# Mutating a nanobody against a GFA family protein

The surface this nanobody covered was a stretch of strands and neighbouring loops on a GFA family protein from Algiphilus sp., with charged, aliphatic and aromatic side chains exposed. All structures and binding outcomes here were computed from modelled interfaces, not measured.

Target sequence: MLKGSCLCGSVRYRYEGSAETLSMCHCRRCQKAQGSAFVAVVPMATEAFTLLSGAQALGRFESSPGKFRVFCRECGSPLWSEREDRPKVKRVRAGTIDDPIAPAIVFHAFVVEKADWLPLSDGLPQYHEWPESH

Starting nanobody: QWQLVESGGGLVQAGGSLRLSCTASGFDIEDYGNGWYRQTAGNEREWVAWIMNDGSTNYADSVKGRFTISRDNAKNTVYLQMNSLKPEDTAVYYCAALEIDRDGYTGLAYWGQGTPVTVSS

Backbone model:
Amino acid sequence: MLKGSCLCGSVRYRYEGSAETLSMCHCRRCQKAQGSAFVAVVPMATEAFTLLSGAQALGRFESSPGKFRVFCRECGSPLWSEREDRPKVKRVRAGTIDDPIAPAIVFHAFVVEKADWLPLSDGLPQYHEWPESH
Amino acid sequence: QWQLVESGGGLVQAGGSLRLSCTASGFDIEDYGNGWYRQTAGNEREWVAWIMNDGSTNYADSVKGRFTISRDNAKNTVYLQMNSLKPEDTAVYYCAALEIDRDGYTGLAYWGQGTPVTVSS
Repeated sequence: MLKGSCLCGSVRYRYEGSAETLSMCHCRRCQKAQGSAFVAVVPMATEAFTLLSGAQALGRFESSPGKFRVFCRECGSPLWSEREDRPKVKRVRAGTIDDPIAPAIVFHAFVVEKADWLPLSDGLPQYHEWPESH
Repeated sequence: QWQLVESGGGLVQAGGSLRLSCTASGFDIEDYGNGWYRQTAGNEREWVAWIMNDGSTNYADSVKGRFTISRDNAKNTVYLQMNSLKPEDTAVYYCAALEIDRDGYTGLAYWGQGTPVTVSS
């Protein structure tokens, strides 16, 4: 069981599961959305995810068709993203998780767009990009 | 209902070869990223090889040039061909499938039960 929160504590959640996967997306949209070199994502099953507080503080931004980036309007913390065609999964921002995690599947995606000021030397798998939609 | 079942593990002499298989049921592996991990007692699982749904592959440095991951979508099976085996390759090998799609979505992960491999000197 994992707990998470935004910077100001207004939004709090609980997850009845473990962090199996950690993906780090280096695409330009993720850099801008996070204000950082990448977005670190832990996918969580929606049915095991419980919002504990702060529903009225949530903001949503449609960053591409059908994809919404959810954040705290009070402090600006990015929290998770949702896709209309994938309602069973929330893509939670790893930095909001308050408990230790040890995911077995860890990798970097979209390294073709990687920030030039952050070298990668952790030995983890790197992918140039994800496959495009057909 | 969704299952991954590994097979092909066993005892092999150093310098030998072994092919692991991972067969999926309940879903089509062509819609997933697939990979192999290995674990020795008292250690975390170590990434070995990965194949994406577009066929691109990636390998850990310790196995590059010796191991080959491949996929047969018709048999719903992912393979790990292991050549030039060394005693340090001894581990339980786990197959994984990661829910992904063509737009960069990453979903939940699924694991097999593991198949043991022992490489004797």

Numbering runs sequentially along each chain, without an antibody scheme. Residues belong to the binder unless assigned to the target. Each step mutated the template, the best design up to that point, and mutations were carried forward only where stated.

## Step 1: N58G, R102G, G104N

With N58G in CDR2 and R102G and G104N in CDR3, predicted affinity stayed about level. G58 lost marginal contacts, while G102 traded packing against target E132 and H134 for a backbone hydrogen bond with target P131. N104 gained a backbone hydrogen bond to target R91 as T106 lost one, so the changes may have cancelled.

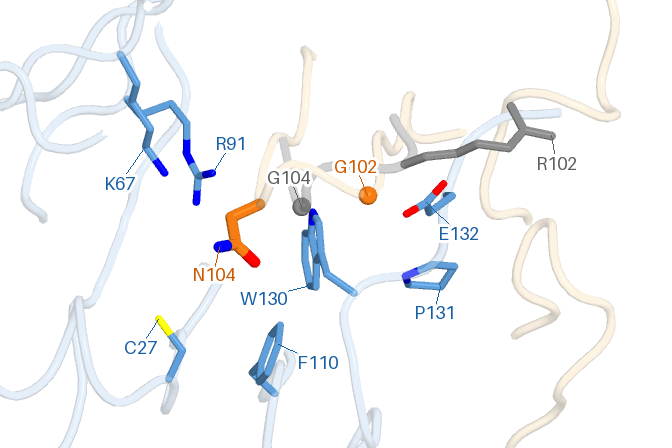
R102G and G104N near target R91 and P131, with old side chains gray, new ones orange and target residues blue. In every panel, a dashed line is a polar contact in that particular model; some don't hold up in repeat predictions, and the text doesn't count them.

## Step 2: N58L, G104T, Y105F

The set N58L, G104T and Y105F underperformed the template in the prediction. L58 reached target Y127 and T104 met target R91. However, tyrosine 105 in CDR3 had rested against target R83, R86, V89 and R91, whereas phenylalanine lay against target C25. Without its hydroxyl, the ring perhaps suited those arginines less.

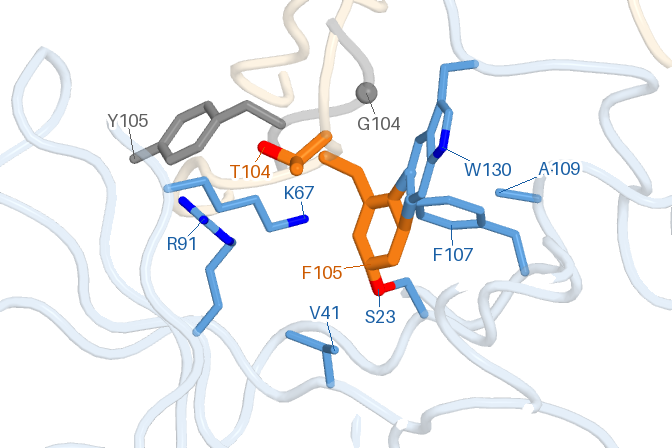
Y105F and G104T near target K67, R91 and W130.

## Step 3: L108S

In the model, L108S appeared to make the nanobody a worse binder. This CDR3 leucine had covered target P43, M44, A45 and V89. Small, polar serine held no lasting contact and the binder shifted, suggesting that this hydrophobic patch helped anchor it.

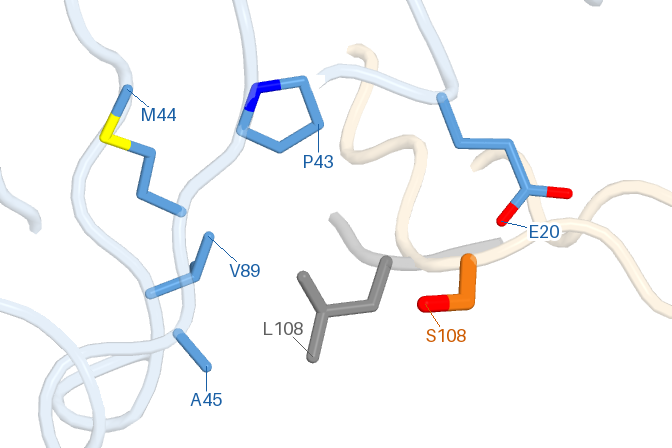
L108S beside target P43, M44, A45 and V89.

## Step 4: I100R, G104L, Y105R

With I100R, G104L and Y105R in CDR3, predicted affinity fell sharply. I100 had leaned on target W130, and Y105 on the target's arginines. Added positive charge could have been repelled there, but the variant could not be placed reliably, leaving its contacts unknown.

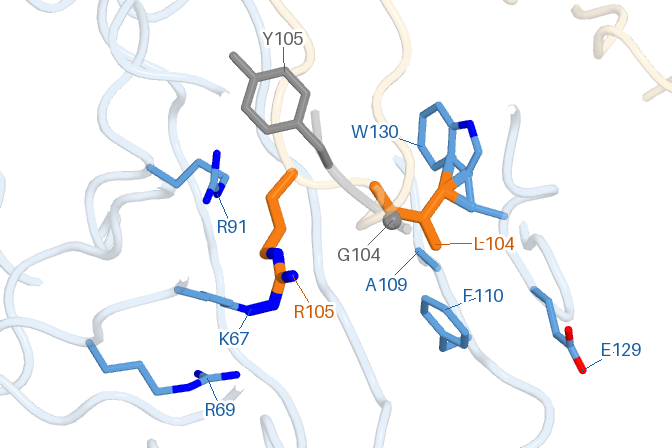
Y105R and G104L with target K67, R69 and R91.

## Step 5: N58Y, D101W, L108W

Together, N58Y, D101W and L108W roughly matched the template's computed binding. Y58 spread over target L124, P125 and Q126, hydrogen bonding to the backbone of the last. In CDR3, W101 gave up salt bridges to target R83 and R86, and W108 retained only target A45. Gains plausibly offset losses.

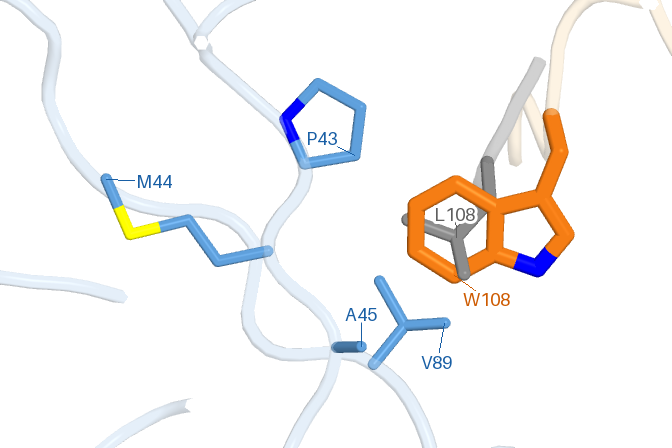
L108W beside target P43, A45 and V89.

## Step 6: N58W, R102D, Y105E

N58W, R102D and Y105E appeared to improve modelled binding, and all entered the template. W58 lay against target P125 and Q126, which asparagine had only grazed. D102 left target E132 and H134 for a salt bridge with target R83. Where tyrosine had simply packed, E105 formed salt bridges with target K67, R91 and R93 and a hydrogen bond to target S81. Acids probably complemented this basic patch, although no mutation was tested alone.

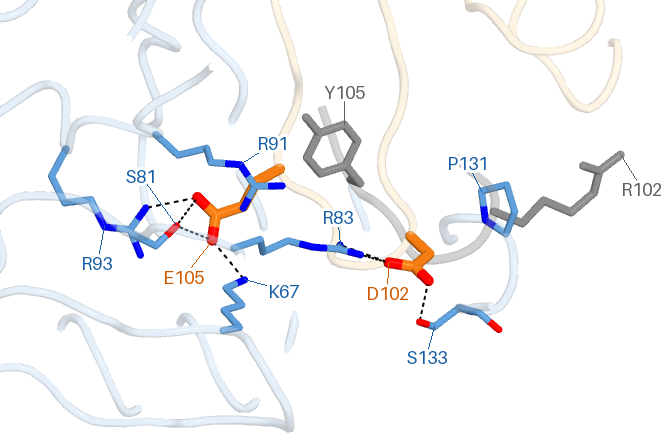
Y105E and R102D near target K67, R83, R91 and R93, with the old binder laid onto the new pose.

## Step 7: W58Y, D103Y, A109L

With W58Y, D103Y and A109L, expected affinity dropped steeply. Y58 kept target P125, and L109 in CDR3 gained packing against target E20 and I105. Earlier in that loop, D103 had paired with target K67, R83 and R91, while tyrosine merely rested on target R83. The lost charge may have contributed, but its share could not be separated.

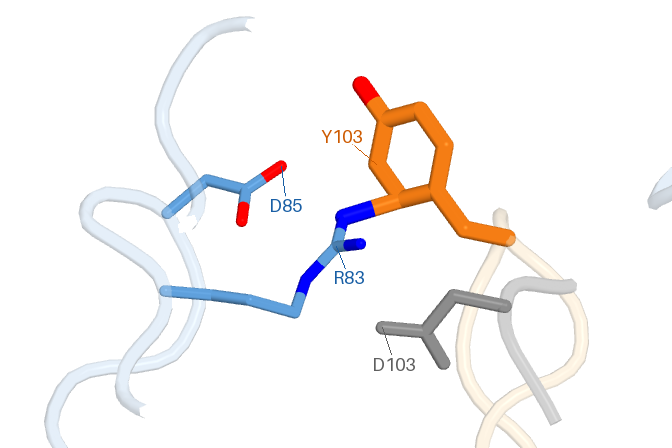
D103Y near target R83 and D85, with the old binder laid onto the new pose.

## Step 8: T106R

T106R fell far short of the template in predicted binding. This CDR3 threonine had sat against target F107, whereas arginine only brushed target P43, V89 and R91. A long cation probably fitted poorly between hydrophobic residues and another arginine.

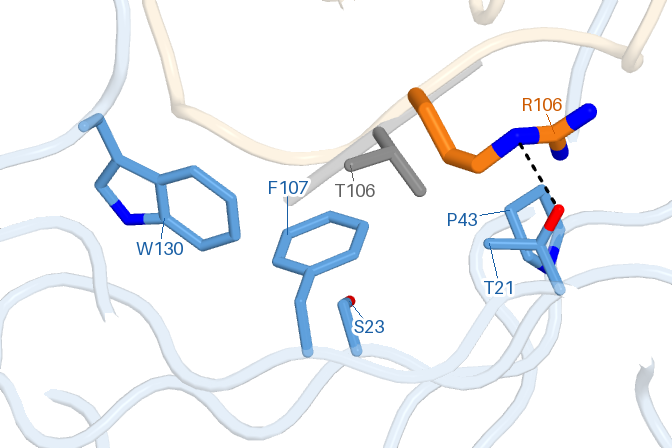
T106R near target P43 and F107.

## Step 9: T106P

In the model, T106P left the nanobody better at binding, and it joined the template. Proline exchanged target F107 for target S23 and P43, and its backbone hydrogen bonded to target R91. Its compact ring may have fitted the site and stiffened the loop, outweighing the loss of D103's salt bridge to target R91.

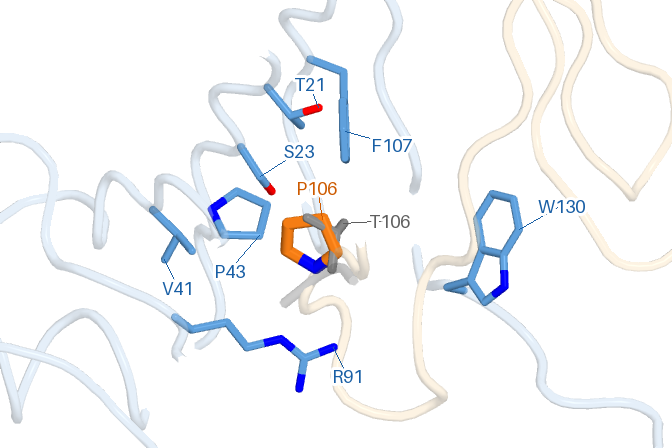
T106P among target S23, P43 and R91.

## Step 10: Y32F, W50I, A109T

With Y32F, W50I and A109T, computed affinity fell. Position 32 in CDR1 made no stable contact either way. W50 in CDR2 had touched target I105 and P125 and hydrogen bonded to target Y127, while the smaller isoleucine scarcely reached target P125. T109 added a hydrogen bond to target T21 and packing against target I105. Either of these two sites could have caused the decline.

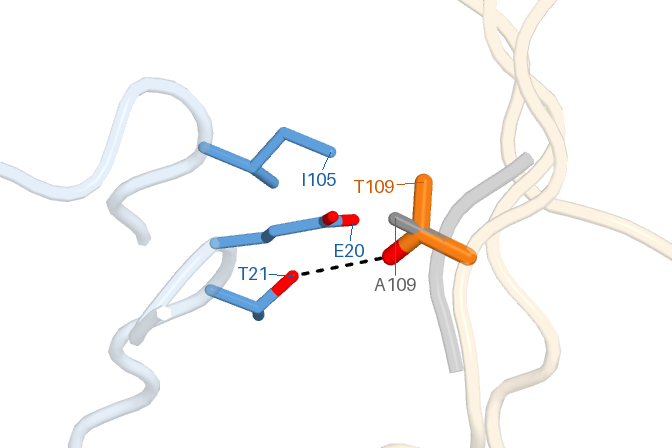
A109T beside target E20, T21 and I105.

## Step 11: N53H, L98K, D101K

The combination of N53H, L98K and D101K was predicted to trail the template badly. No dependable placement emerged. Previously, N53 in CDR2 had skimmed target P131, L98 in CDR3 had nestled against target T21 and F107, and D101 had paired with target R86 and R91. The lysines may have buried one charge and turned attraction into repulsion at the other site.

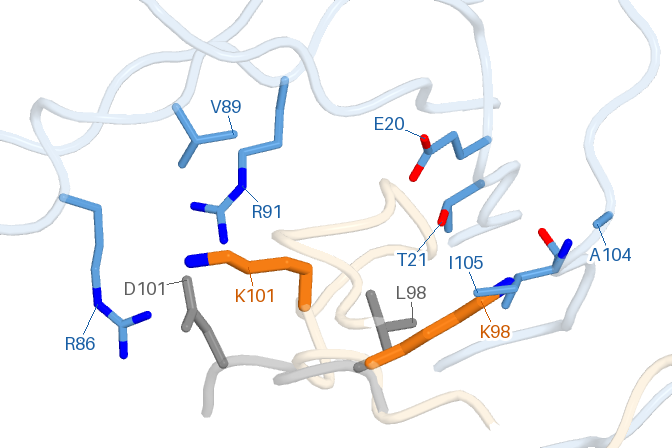
D101K and L98K near target T21, R86 and R91, with the variant laid onto the earlier design's pose.

## Step 12: D31Y, W50A, I100Y

D31Y, W50A and I100Y appeared to weaken modelled binding. Y31 in CDR1 stayed against target H134. Y100 hydrogen bonded to target Y127 and swapped target W130 for P131. A50 surrendered nearly all the tryptophan's contacts, perhaps leaving a gap, and D101 lost its salt bridge to target R86.

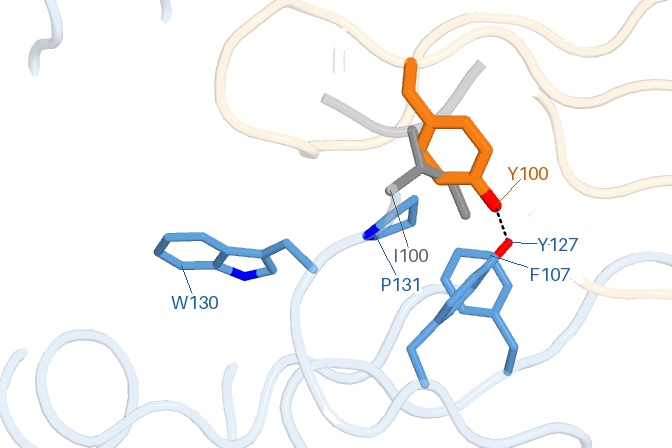
I100Y among target Y127, W130 and P131.

## Step 13: Y59N, D103F, G104R

With Y59N, D103F and G104R, predicted affinity hardly moved. Position 59 in CDR2 remained off the interface. F103 forfeited salt bridges to target K67 and R83, but R104 reached target F110, Y127 and W130, where glycine had no lasting contact. Arginine packs well against aromatic rings, which may have compensated.

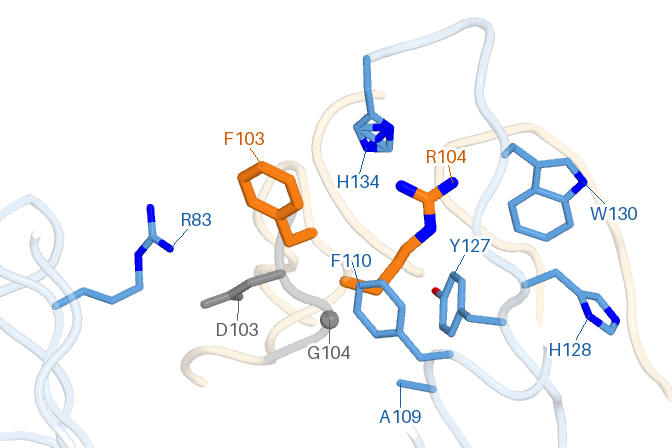
G104R and D103F near target R83, F110, Y127 and W130.

## Step 14: A109T

A109T alone underperformed the template in the calculation. Alanine had made only glancing contacts, while threonine hydrogen bonded to target T21 and pressed against target I105. These gains did not explain the loss, a reminder that added contacts need not help.

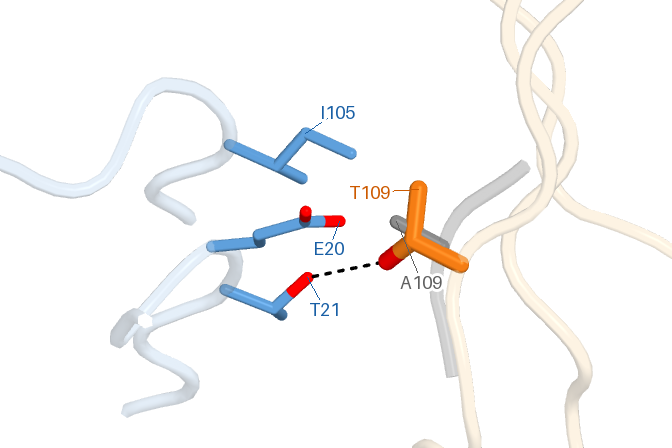
A109T with target E20, T21 and I105.

## Step 15: P106L

In the model, P106L made the nanobody a much poorer binder. Leucine kept target S23 and P43 and added target T21, F107 and W130, but lost the backbone hydrogen bond to target R91. Proline's backbone geometry apparently mattered more than extra hydrophobic surface.

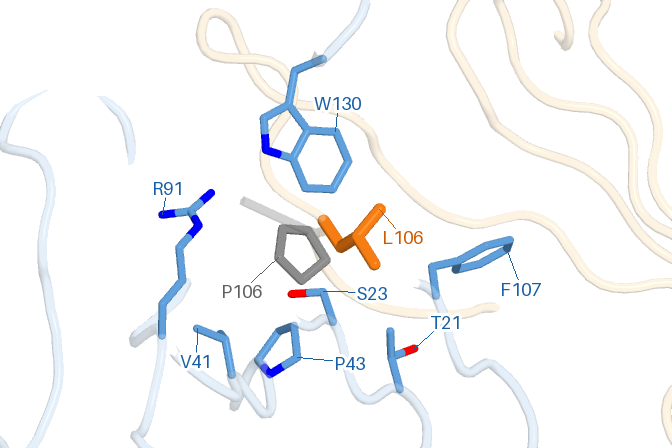
P106L among target S23, P43, R91 and F107.

## Step 16: Y32F, I100V, E105D

With Y32F, I100V and E105D, expected affinity was essentially unchanged. F32 stayed clear of the target, and V100 kept target W130 while releasing Y127. D105 retained the salt bridge to target K67 and held target R91 through a backbone hydrogen bond in place of a salt bridge. Shorter side chains of similar chemistry seemed tolerable.

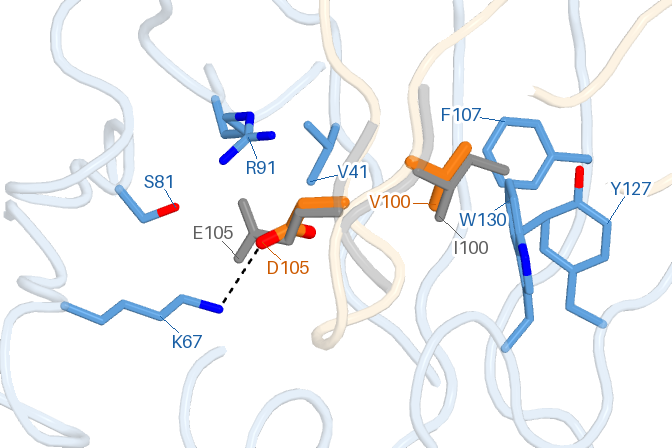
E105D and I100V near target K67, R91 and W130.

## Step 17: W50Y, I100W, P106Y

The set W50Y, I100W and P106Y stood far below the template in predicted binding. Y50 lost the hydrogen bond to target Y127, and W100 exchanged target W130 for P131. Y106 abandoned target S23, P43 and R91 for target F107 and A109. Given step 15, replacing proline was a likely contributor.

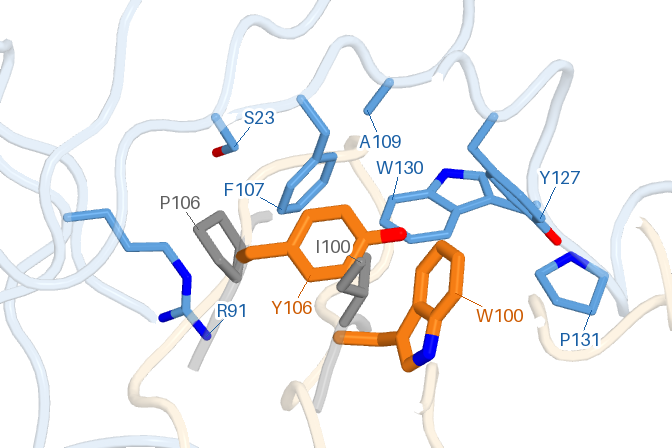
P106Y and I100W near target R91, F107, Y127 and P131.

## Step 18: G33H, W50I, N53Y

G33H, W50I and N53Y appeared to strengthen modelled binding, and all were kept. H33 in CDR1 packed against target F107 and Y127, and Y53 against target Y127 and P131, where their predecessors had hardly made contact. I50 held target P125 but lost the hydrogen bond to target Y127. The new rings may have made up for the tryptophan, though their separate effects were untested.

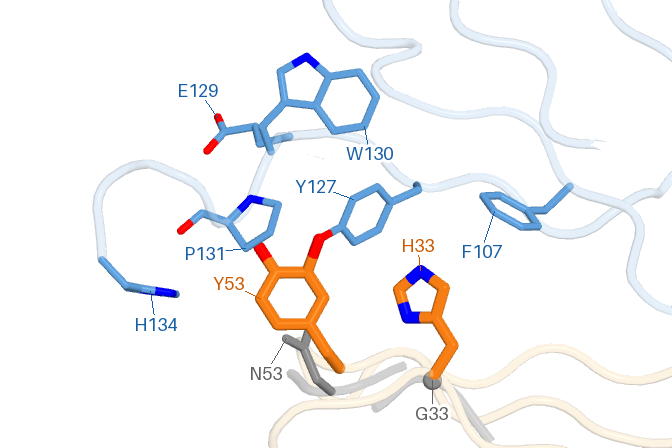
N53Y and G33H beside target F107, Y127 and P131.

## The resulting design

The best design came from step 18 and carried G33H, W50I, N53Y, N58W, R102D, Y105E and T106P. It was predicted to bind far better than the start, through a confidently modelled interface.

Final nanobody: QWQLVESGGGLVQAGGSLRLSCTASGFDIEDYHNGWYRQTAGNEREWVAIIMYDGSTWYADSVKGRFTISRDNAKNTVYLQMNSLKPEDTAVYYCAALEIDDDGEPGLAYWGQGTPVTVSS

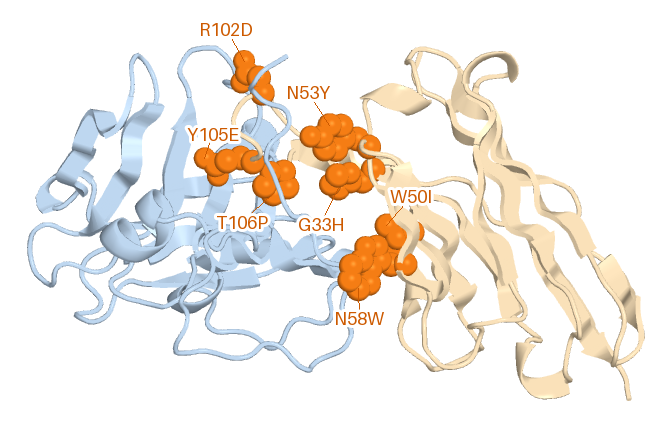
The final complex, with the target pale blue, the binder pale orange and side chains differing from the start as orange spheres.

## What this target wants from a binder

The predictions favored an acidic CDR3, with D101, D102, D103 and E105 facing target K67, R83, R86 and R91. Aspartate also served at 105, and the acid at 101 or 103 could be spared in some combinations that added packing elsewhere. Proline was the preferred residue tried at 106, fitting against target S23 and P43 with its backbone bonded to target R91.

Around that core, the models favored hydrophobic and aromatic cover. L98 met target T21 and F107, L108 met target A45 and V89, and framework Y37 and W111 covered target A104 and I105. Rings at 33, 53 and 58 lined the target loop from L124 to P131. A smaller residue at 50 featured in an improvement only alongside H33 and Y53.

The clearest things to avoid, each predicted to weaken binding alone, were arginine or leucine at 106, serine at 108 and threonine at 109. Combinations placing positive charges at 98 and 101, or at 100 and 105, also fared very poorly, although arginine at 104, facing the target's aromatic rings, was tolerated in the one combination tried.